The target is a bacterial DUF4258 domain-containing protein, possibly a single domain of it.

Target sequence: MQNRHNNLPIMFSSHAKDSMRKRGADEGDIIKTIQQSQWQEAKEGRFEAKLDFPYNKDWNKKHYSTKQVNPVFVIEQGRVVVITVYVFYFN

Starting nanobody, numbered sequentially along the chain: QVQLVESGGGLAKPGGSLRLSCVATGTLSIINTMGWYRQAPGKDRELVAEINLFGGIKYADSVKGRFTISRDDAKNAVYLQMSDLKSEDTAVYYCNIKDIKRIRGLYRIIAYWGQGTRVTVSS

Predicted complex (target, then binder):
């Protein structure tokens, strides 16, 4: 619970929530990715991060062992705001 | 404008300990990561340990269980406690800080590097 650096709370836009549902990522996946992976610059002051998760399930009737979660986010008023998320499935 | 001052390197015996310190001076904004890299002669620079603003820590496999990283945001400092030193740990160690700064209305990741401090582990 305590953030040693006085944290950046992580918030989700409505567009991000839609993308999460469509692509199979939950908030926990995204939070873990942002907090455990290196941030990279993206266009126009955005950032992104990526993390691979064991999956071993079907997605769209095909089996995949791995799911990579790739949120795109900004810093706004002292918070991380997730704009969208990409999700990749592979073996 | 931002300067990293490293200390604590030197000569150690195998099995010994050293503590590296790095203190940043100047204007920092949101320090995303603080960490240590090392470079041995003839080898590429490699990550040793880093700690992010959420307290997440990453270690190189070769140092897990022997080295401990910590950060002190009040002092803008990062530390590396090295224990059970081995000859393979001989290298120049570099402090690295990645700060998130707002430049012309956009957030950027700006990396700063120390000058390096030499660690020699020999019999």
């Amino acid at each position: 619970m305590q953030n040693r650096h006085n944290n950046l709370p992580i918030m989700f836009s409505s567009h991000a929530k839609d993308s999460m549902r469509k692509r199979g990522a939950d908030e926990g996946d995204i939070i873990k990715t942002i907090q455990q992976s290196q941030w990279q610059e993206a266009k126009e002051g955005r950032f992104e991060a990526k993390l691979d998760f064991p999956y071993n399930k079907d997605w769209n009737k095909k089996h995949y062992s791995t799911k990579q979660v790739n949120p795109v986010f900004v810093i706004e008023q002292g918070r991380v705001v997730v704009i969208t998320v990409y999700v990749f499935y592979f073996n | 404008q931002v300067q990293l001052v490293e200390s604590g390197g030197g000569l150690a015996k195998p099995g010994g300990s050293l503590r590296l310190s790095c203190v940043a001076t100047g204007t920092l904004s949101i320090i995303n990561t603080m960490g240590w890299y090392r470079q041995a002669p003839g080898k590429d620079r490699e990550l040793v340990a880093e700690i992010n603003l959420f307290g997440g820590i990453k270690y190189a496999d070769s140092v897990k269980g022997r080295f401990t990283i910590s950060r002190d945001d009040a002092k803008n400092a990062v530390y590396l406690q090295m224990s059970d030193l081995k000859s393979e740990d001989t290298a120049v160690y570099y402090c690295n800080i990645k700060d998130i700064k707002r430049i012309r209305g956009l957030y950027r990741i700006i990396a700063y590097w120390g000058q390096g401090t030499r660690v020699t582990v020999s019999s």

All structures and changes in binding described here are computed predictions, not measurements.

## Trial 1

Asn52Ser/Phe54His/Arg108Lys comes out behind the starting design in the prediction. In CDR2, Ser52 keeps the hydrogen bond to the target's Gln35 backbone and adds packing on Gln36, but His54 loses the phenylalanine's contact with target Trp39. In CDR3, Lys108 only grazes target Glu41, where arginine made a salt bridge. The whole pose also shifts, so no single replacement can be blamed.

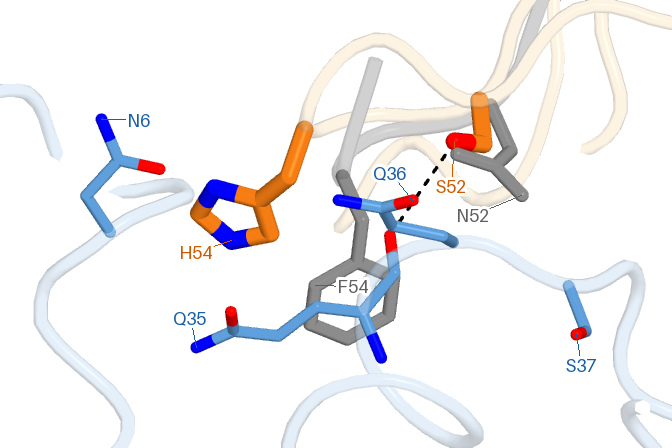
Phe54His and Asn52Ser near target Gln35 and Gln36, with the old binder overlaid on the new pose (old side chains gray, new orange, target blue). The close-ups each come from a single predicted structure, whose polar contacts are dashed; the text goes by what most predictions agree on, which may be fewer bonds.

## Trial 2

Arg108His leaves predicted binding about the same. Histidine still lies against target Glu41 and trades the salt bridge for a hydrogen bond, suggesting that a polar partner can serve this carboxylate without a full charge. The baseline keeps arginine.

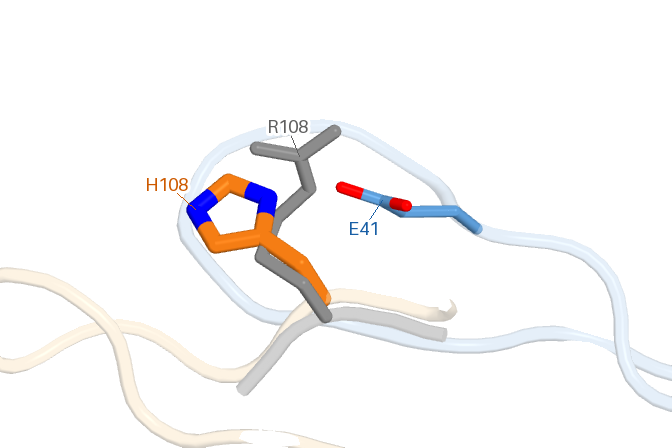
Arg108His beside target Glu41.

## Trial 3

With Arg102Lys, the prediction hardly moves. Neither side chain at this CDR3 position makes steady contact with the target, and both are positively charged. Arg102 stays.

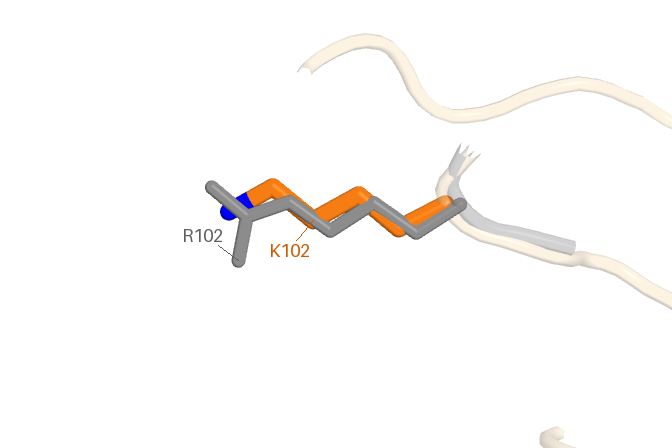
Arg102Lys, with no target residue close enough to draw.

## Trial 4

Arg108Pro is predicted to weaken binding severely, and no reliable pose emerges. Proline cannot replace the salt bridge to target Glu41. It also restricts the backbone next to the binder's Ile109, whose main chain hydrogen-bonds to that same glutamate, so it may distort this stretch of CDR3.

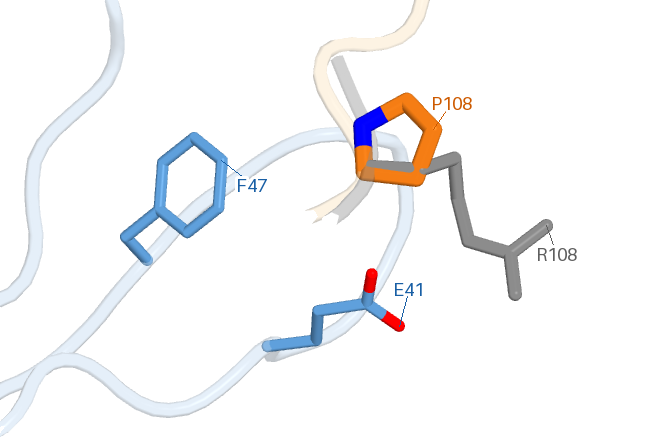
Arg108Pro near target Glu41 and Phe47, with the variant overlaid on the earlier pose.

## Trial 5

Asn32Gln/Leu106Tyr/Ile109Val falls far behind in the prediction. In the baseline, Asn32 of CDR1 rests on target Trp39, Leu106 on target Gly45, and Ile109 on target Trp39, Gln40, Glu41 and Phe47. The variant cannot be placed with confidence, and this trial alone cannot separate the three effects.

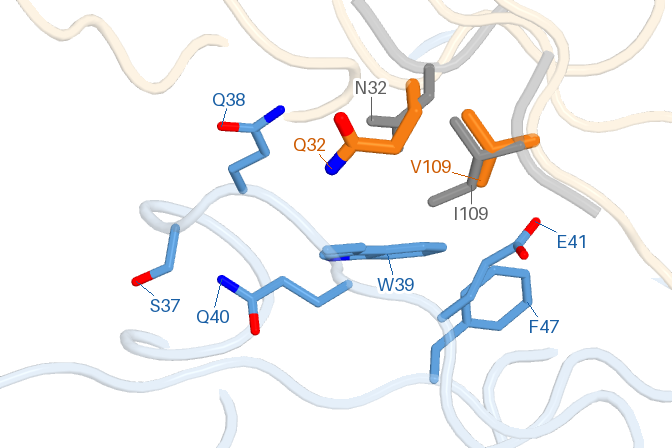
Ile109Val and Asn32Gln near target Trp39, Glu41 and Phe47.

## Trial 6

Ile109Thr is expected to be a weaker binder. Threonine only brushes target Glu41 and Phe47, losing isoleucine's broad packing and the backbone hydrogen bond. A shorter, polar side chain probably suits this partly aromatic surface poorly. New contacts from binder Ile30 and Asn76 to target His5 and Arg4, respectively, do not compensate.

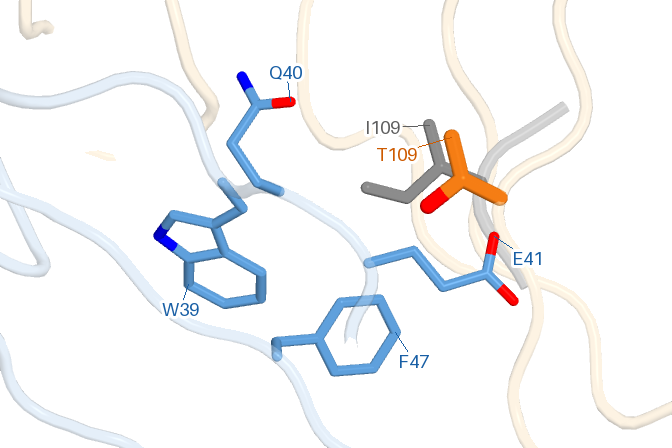
Ile109Thr near target Trp39, Gln40, Glu41 and Phe47.

## Trial 7

Ile51Phe makes no clear difference to predicted binding. This CDR2 position has no steady target contact with either residue. Nearby, binder Leu53 picks up target Trp39 and Phe54 picks up target Ile34, while framework Asp73 loses its packing on target His5. The baseline is unchanged.

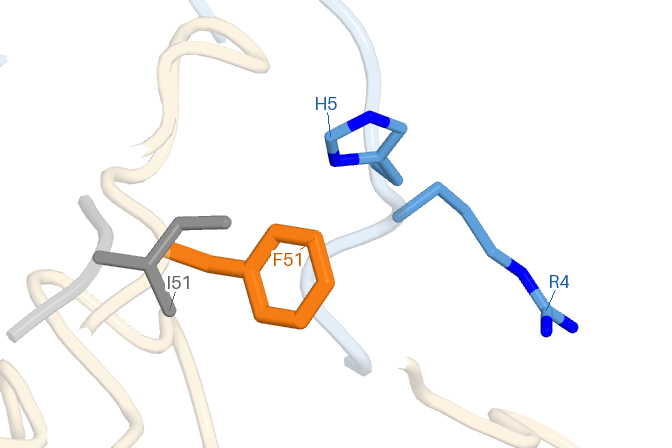
Ile51Phe with target Arg4 and His5.

## Trial 8

The modelled interface deteriorates sharply with Tyr107Val. The CDR3 tyrosine lies across Phe47 and Ile75, two hydrophobic residues on the target's strands, whereas the valine variant has no dependable pose. Valine's branching close to the backbone may fit this loop badly, but the contacts cannot establish the cause.

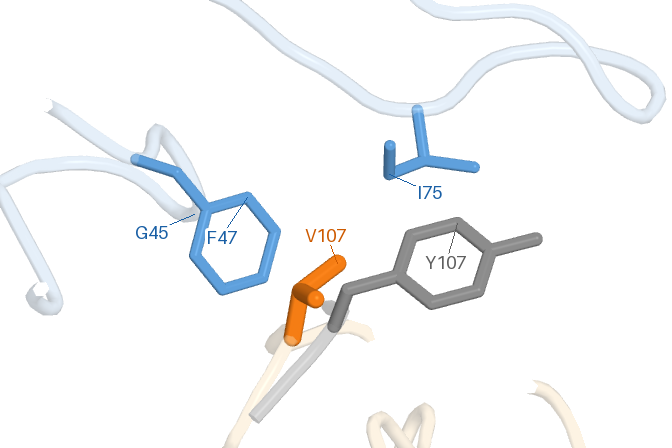
Tyr107Val near target Gly45, Phe47 and Ile75.

## Trial 9

Gly56Tyr is predicted to strengthen binding and becomes the baseline. Glycine made no steady contact, while tyrosine reaches from CDR2 to Gln36 on a target helix. Supplying a side chain where there was none plausibly extends the interface.

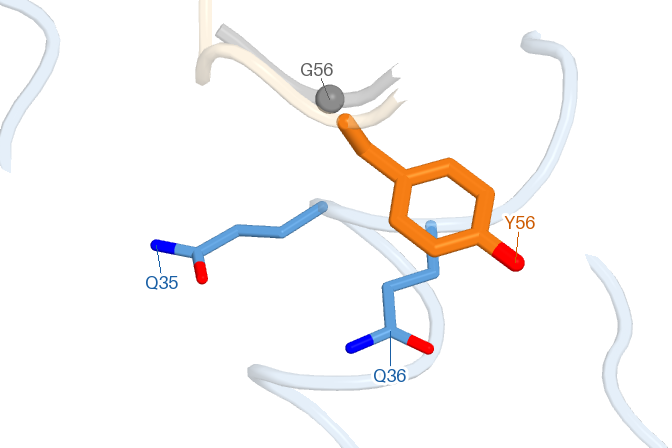
Gly56Tyr beside target Gln35 and Gln36.

## Trial 10

Phe54Leu is expected to bind far more weakly than the new baseline. Phenylalanine sits against target Ile34, Gln35 and Trp39, and with leucine the model finds no convincing pose. Being hydrophobic seems insufficient here: the size and flat face of the ring probably matter.

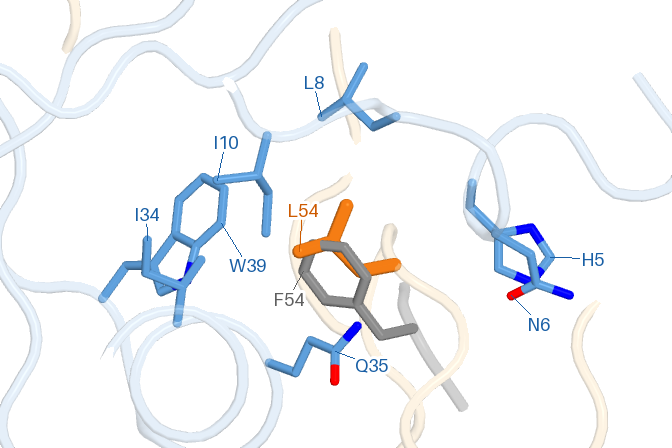
Phe54Leu near target Leu8, Ile34, Gln35 and Trp39.

## Trial 11

Ile109Val, now on its own, is predicted to diminish binding greatly. Valine keeps the backbone hydrogen bond to target Glu41 and the packing on Glu41 and Phe47, but no longer reaches Trp39 or Gln40. As with threonine, the side chain appears too short, although the contacts do not explain why this loss is larger. Valine may also account for much of the result in trial 5.

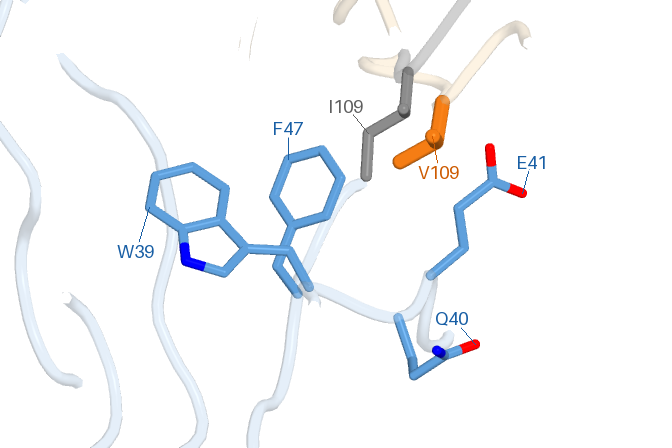
Ile109Val near target Trp39, Gln40, Glu41 and Phe47.

## Trial 12

Ile31Leu/Tyr56Ser/Ile109Trp comes out far behind in the prediction, with no trustworthy pose. Binder Ile31 had no steady contact, but the other replacements remove the tyrosine from target Gln36 and put a bulky indole where isoleucine fitted against target Trp39 and Phe47. Crowding at 109 is plausible, though not isolated.

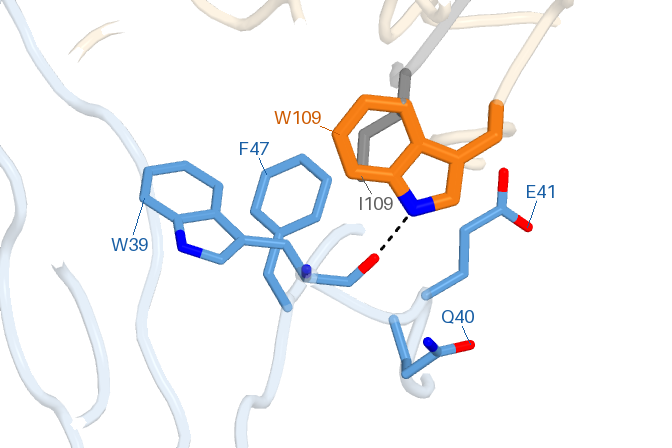
Ile109Trp near target Trp39, Gln40, Glu41 and Phe47.

## Trial 13

With Asn32Leu, the modelled interface improves, and the replacement is carried forward. Both residues lie against target Trp39, so the gain probably reflects a better chemical match: leucine offers the indole a nonpolar surface in place of a similarly sized amide. Binder Ile109 loses its contact with target Gln40, which therefore seems dispensable.

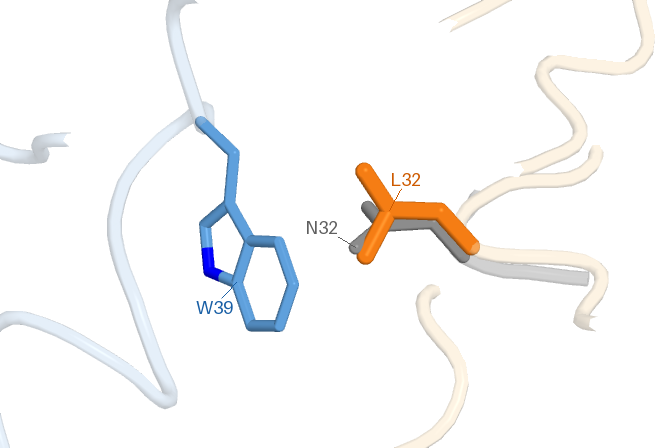
Asn32Leu against target Trp39.

## Trial 14

Tyr56Thr comes out level with the baseline in the prediction. Threonine still touches target Gln36 and adds a hydrogen bond to the Gln35 backbone. A small polar side chain can apparently do as well as a ring here. Tyrosine is retained.

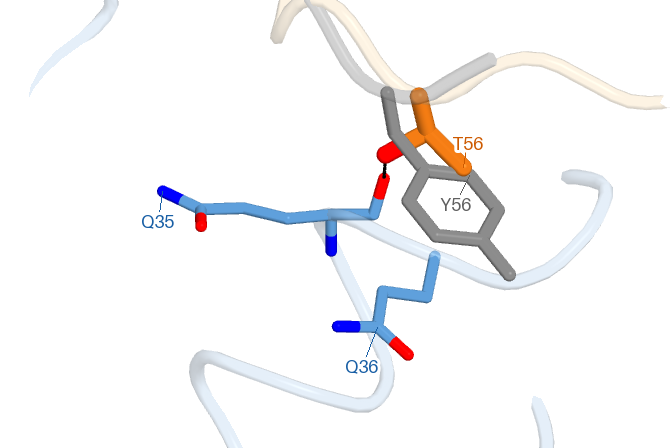
Tyr56Thr beside target Gln35 and Gln36.

## Trial 15

Leu53Ile/Lys101Arg/Tyr107Arg is predicted to boost binding, and all three replacements enter the baseline. Ile53 contacts target Leu8 as leucine did, and position 101 still has no steady partner. Arg107 preserves the packing on target Phe47 and Ile75, presumably through its long aliphatic stem, and adds a hydrogen bond to the Ile75 backbone. That bond is the visible difference, but the gain can only be assigned to the trio.

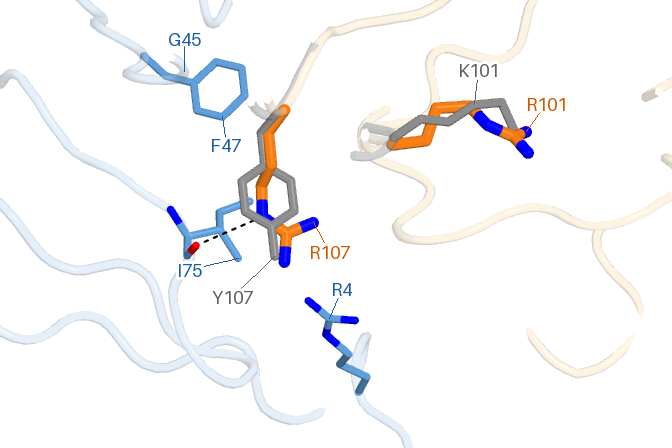
Tyr107Arg and Lys101Arg with target Arg4, Gly45, Phe47 and Ile75.

## Trial 16

For Phe54Leu/Ile100Val/Leu106Phe, the modelled interface deteriorates markedly. Leu54 keeps target Leu8, Ile34 and Gln35 but loses Trp39. In CDR3, Val100 keeps target Phe47 but loses Trp39 and Ile75, while Phe106 keeps target Glu44 but loses Gly45. Two contacts with the tryptophan thus vanish together. Since Phe54Leu alone was very costly in trial 10, the other replacements cannot be judged separately.

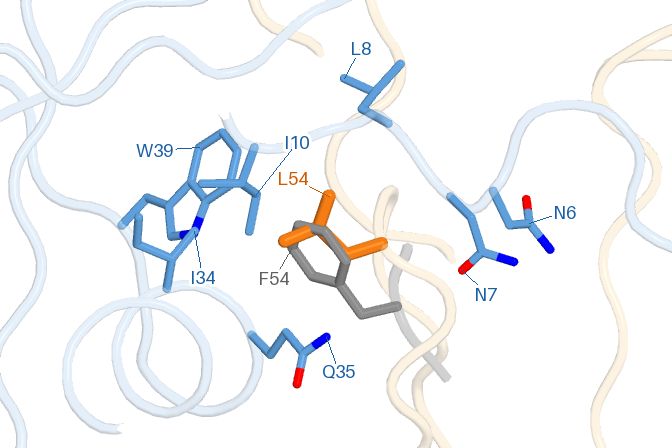
Phe54Leu near target Leu8, Ile34, Gln35 and Trp39.

## Trial 17

Arg107Ala leaves predicted binding essentially unchanged, and the baseline keeps arginine. Alanine still touches target Phe47 but gives up both interactions with Ile75. Binder Arg102 now hydrogen-bonds to the Ile75 backbone, perhaps compensating. This cautions against crediting Arg107 for the gain in trial 15. It also suggests that small size alone does not explain valine's result in trial 8, although the baseline differed then.

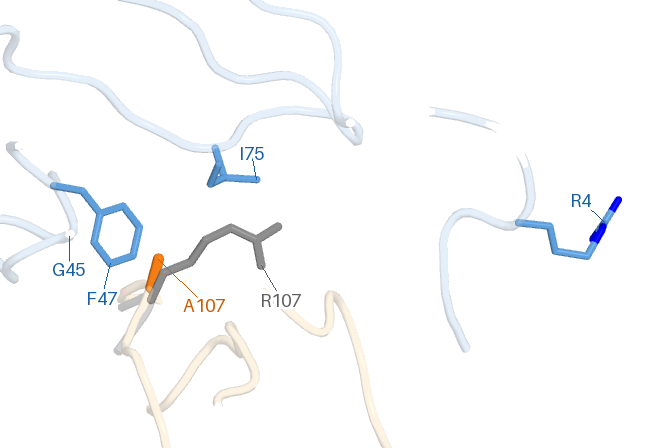
Arg107Ala with target Arg4, Gly45, Phe47 and Ile75.

## The final design

The best design overall comes from trial 15 and carries Asn32Leu/Leu53Ile/Gly56Tyr/Lys101Arg/Tyr107Arg. Its interface is modelled with confidence, and it is expected to be a much stronger binder than the starting nanobody.

Final sequence: QVQLVESGGGLAKPGGSLRLSCVATGTLSIILTMGWYRQAPGKDRELVAEINIFGYIKYADSVKGRFTISRDDAKNAVYLQMSDLKSEDTAVYYCNIKDIRRIRGLRRIIAYWGQGTRVTVSS

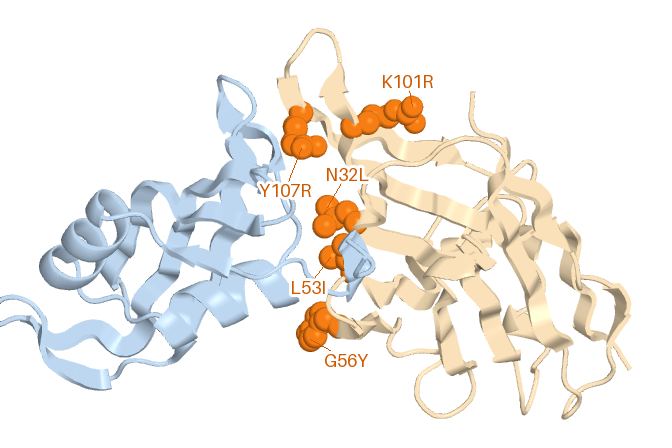
The final complex, with the target pale blue, the binder pale orange and side chains that differ from the start as orange spheres.

## What this target wants

The predictions favor surrounding target Trp39 with nonpolar side chains from all three binder loops: leucine at 32, phenylalanine at 54, and isoleucines at 100 and 109. Phe54 also covers target Leu8, Ile34 and Gln35. Ile109 also reaches target Phe47 and anchors its backbone to Glu41. The evidence for keeping Ile100 is weaker, since it was only changed in combination.

Around this core, the modelled preferences are broader. Binder position 56 benefits from a side chain that reaches target Gln36, whether tyrosine or threonine. Position 108 suits a polar partner for target Glu41, such as arginine or histidine. Position 107, over target Phe47 and Ile75, accommodates tyrosine, arginine or alanine in the backgrounds tried.

The predictions argue against leucine at binder position 54, valine or threonine at 109, valine at 107 and proline at 108. Above all, they favor keeping the packing around target Trp39 intact.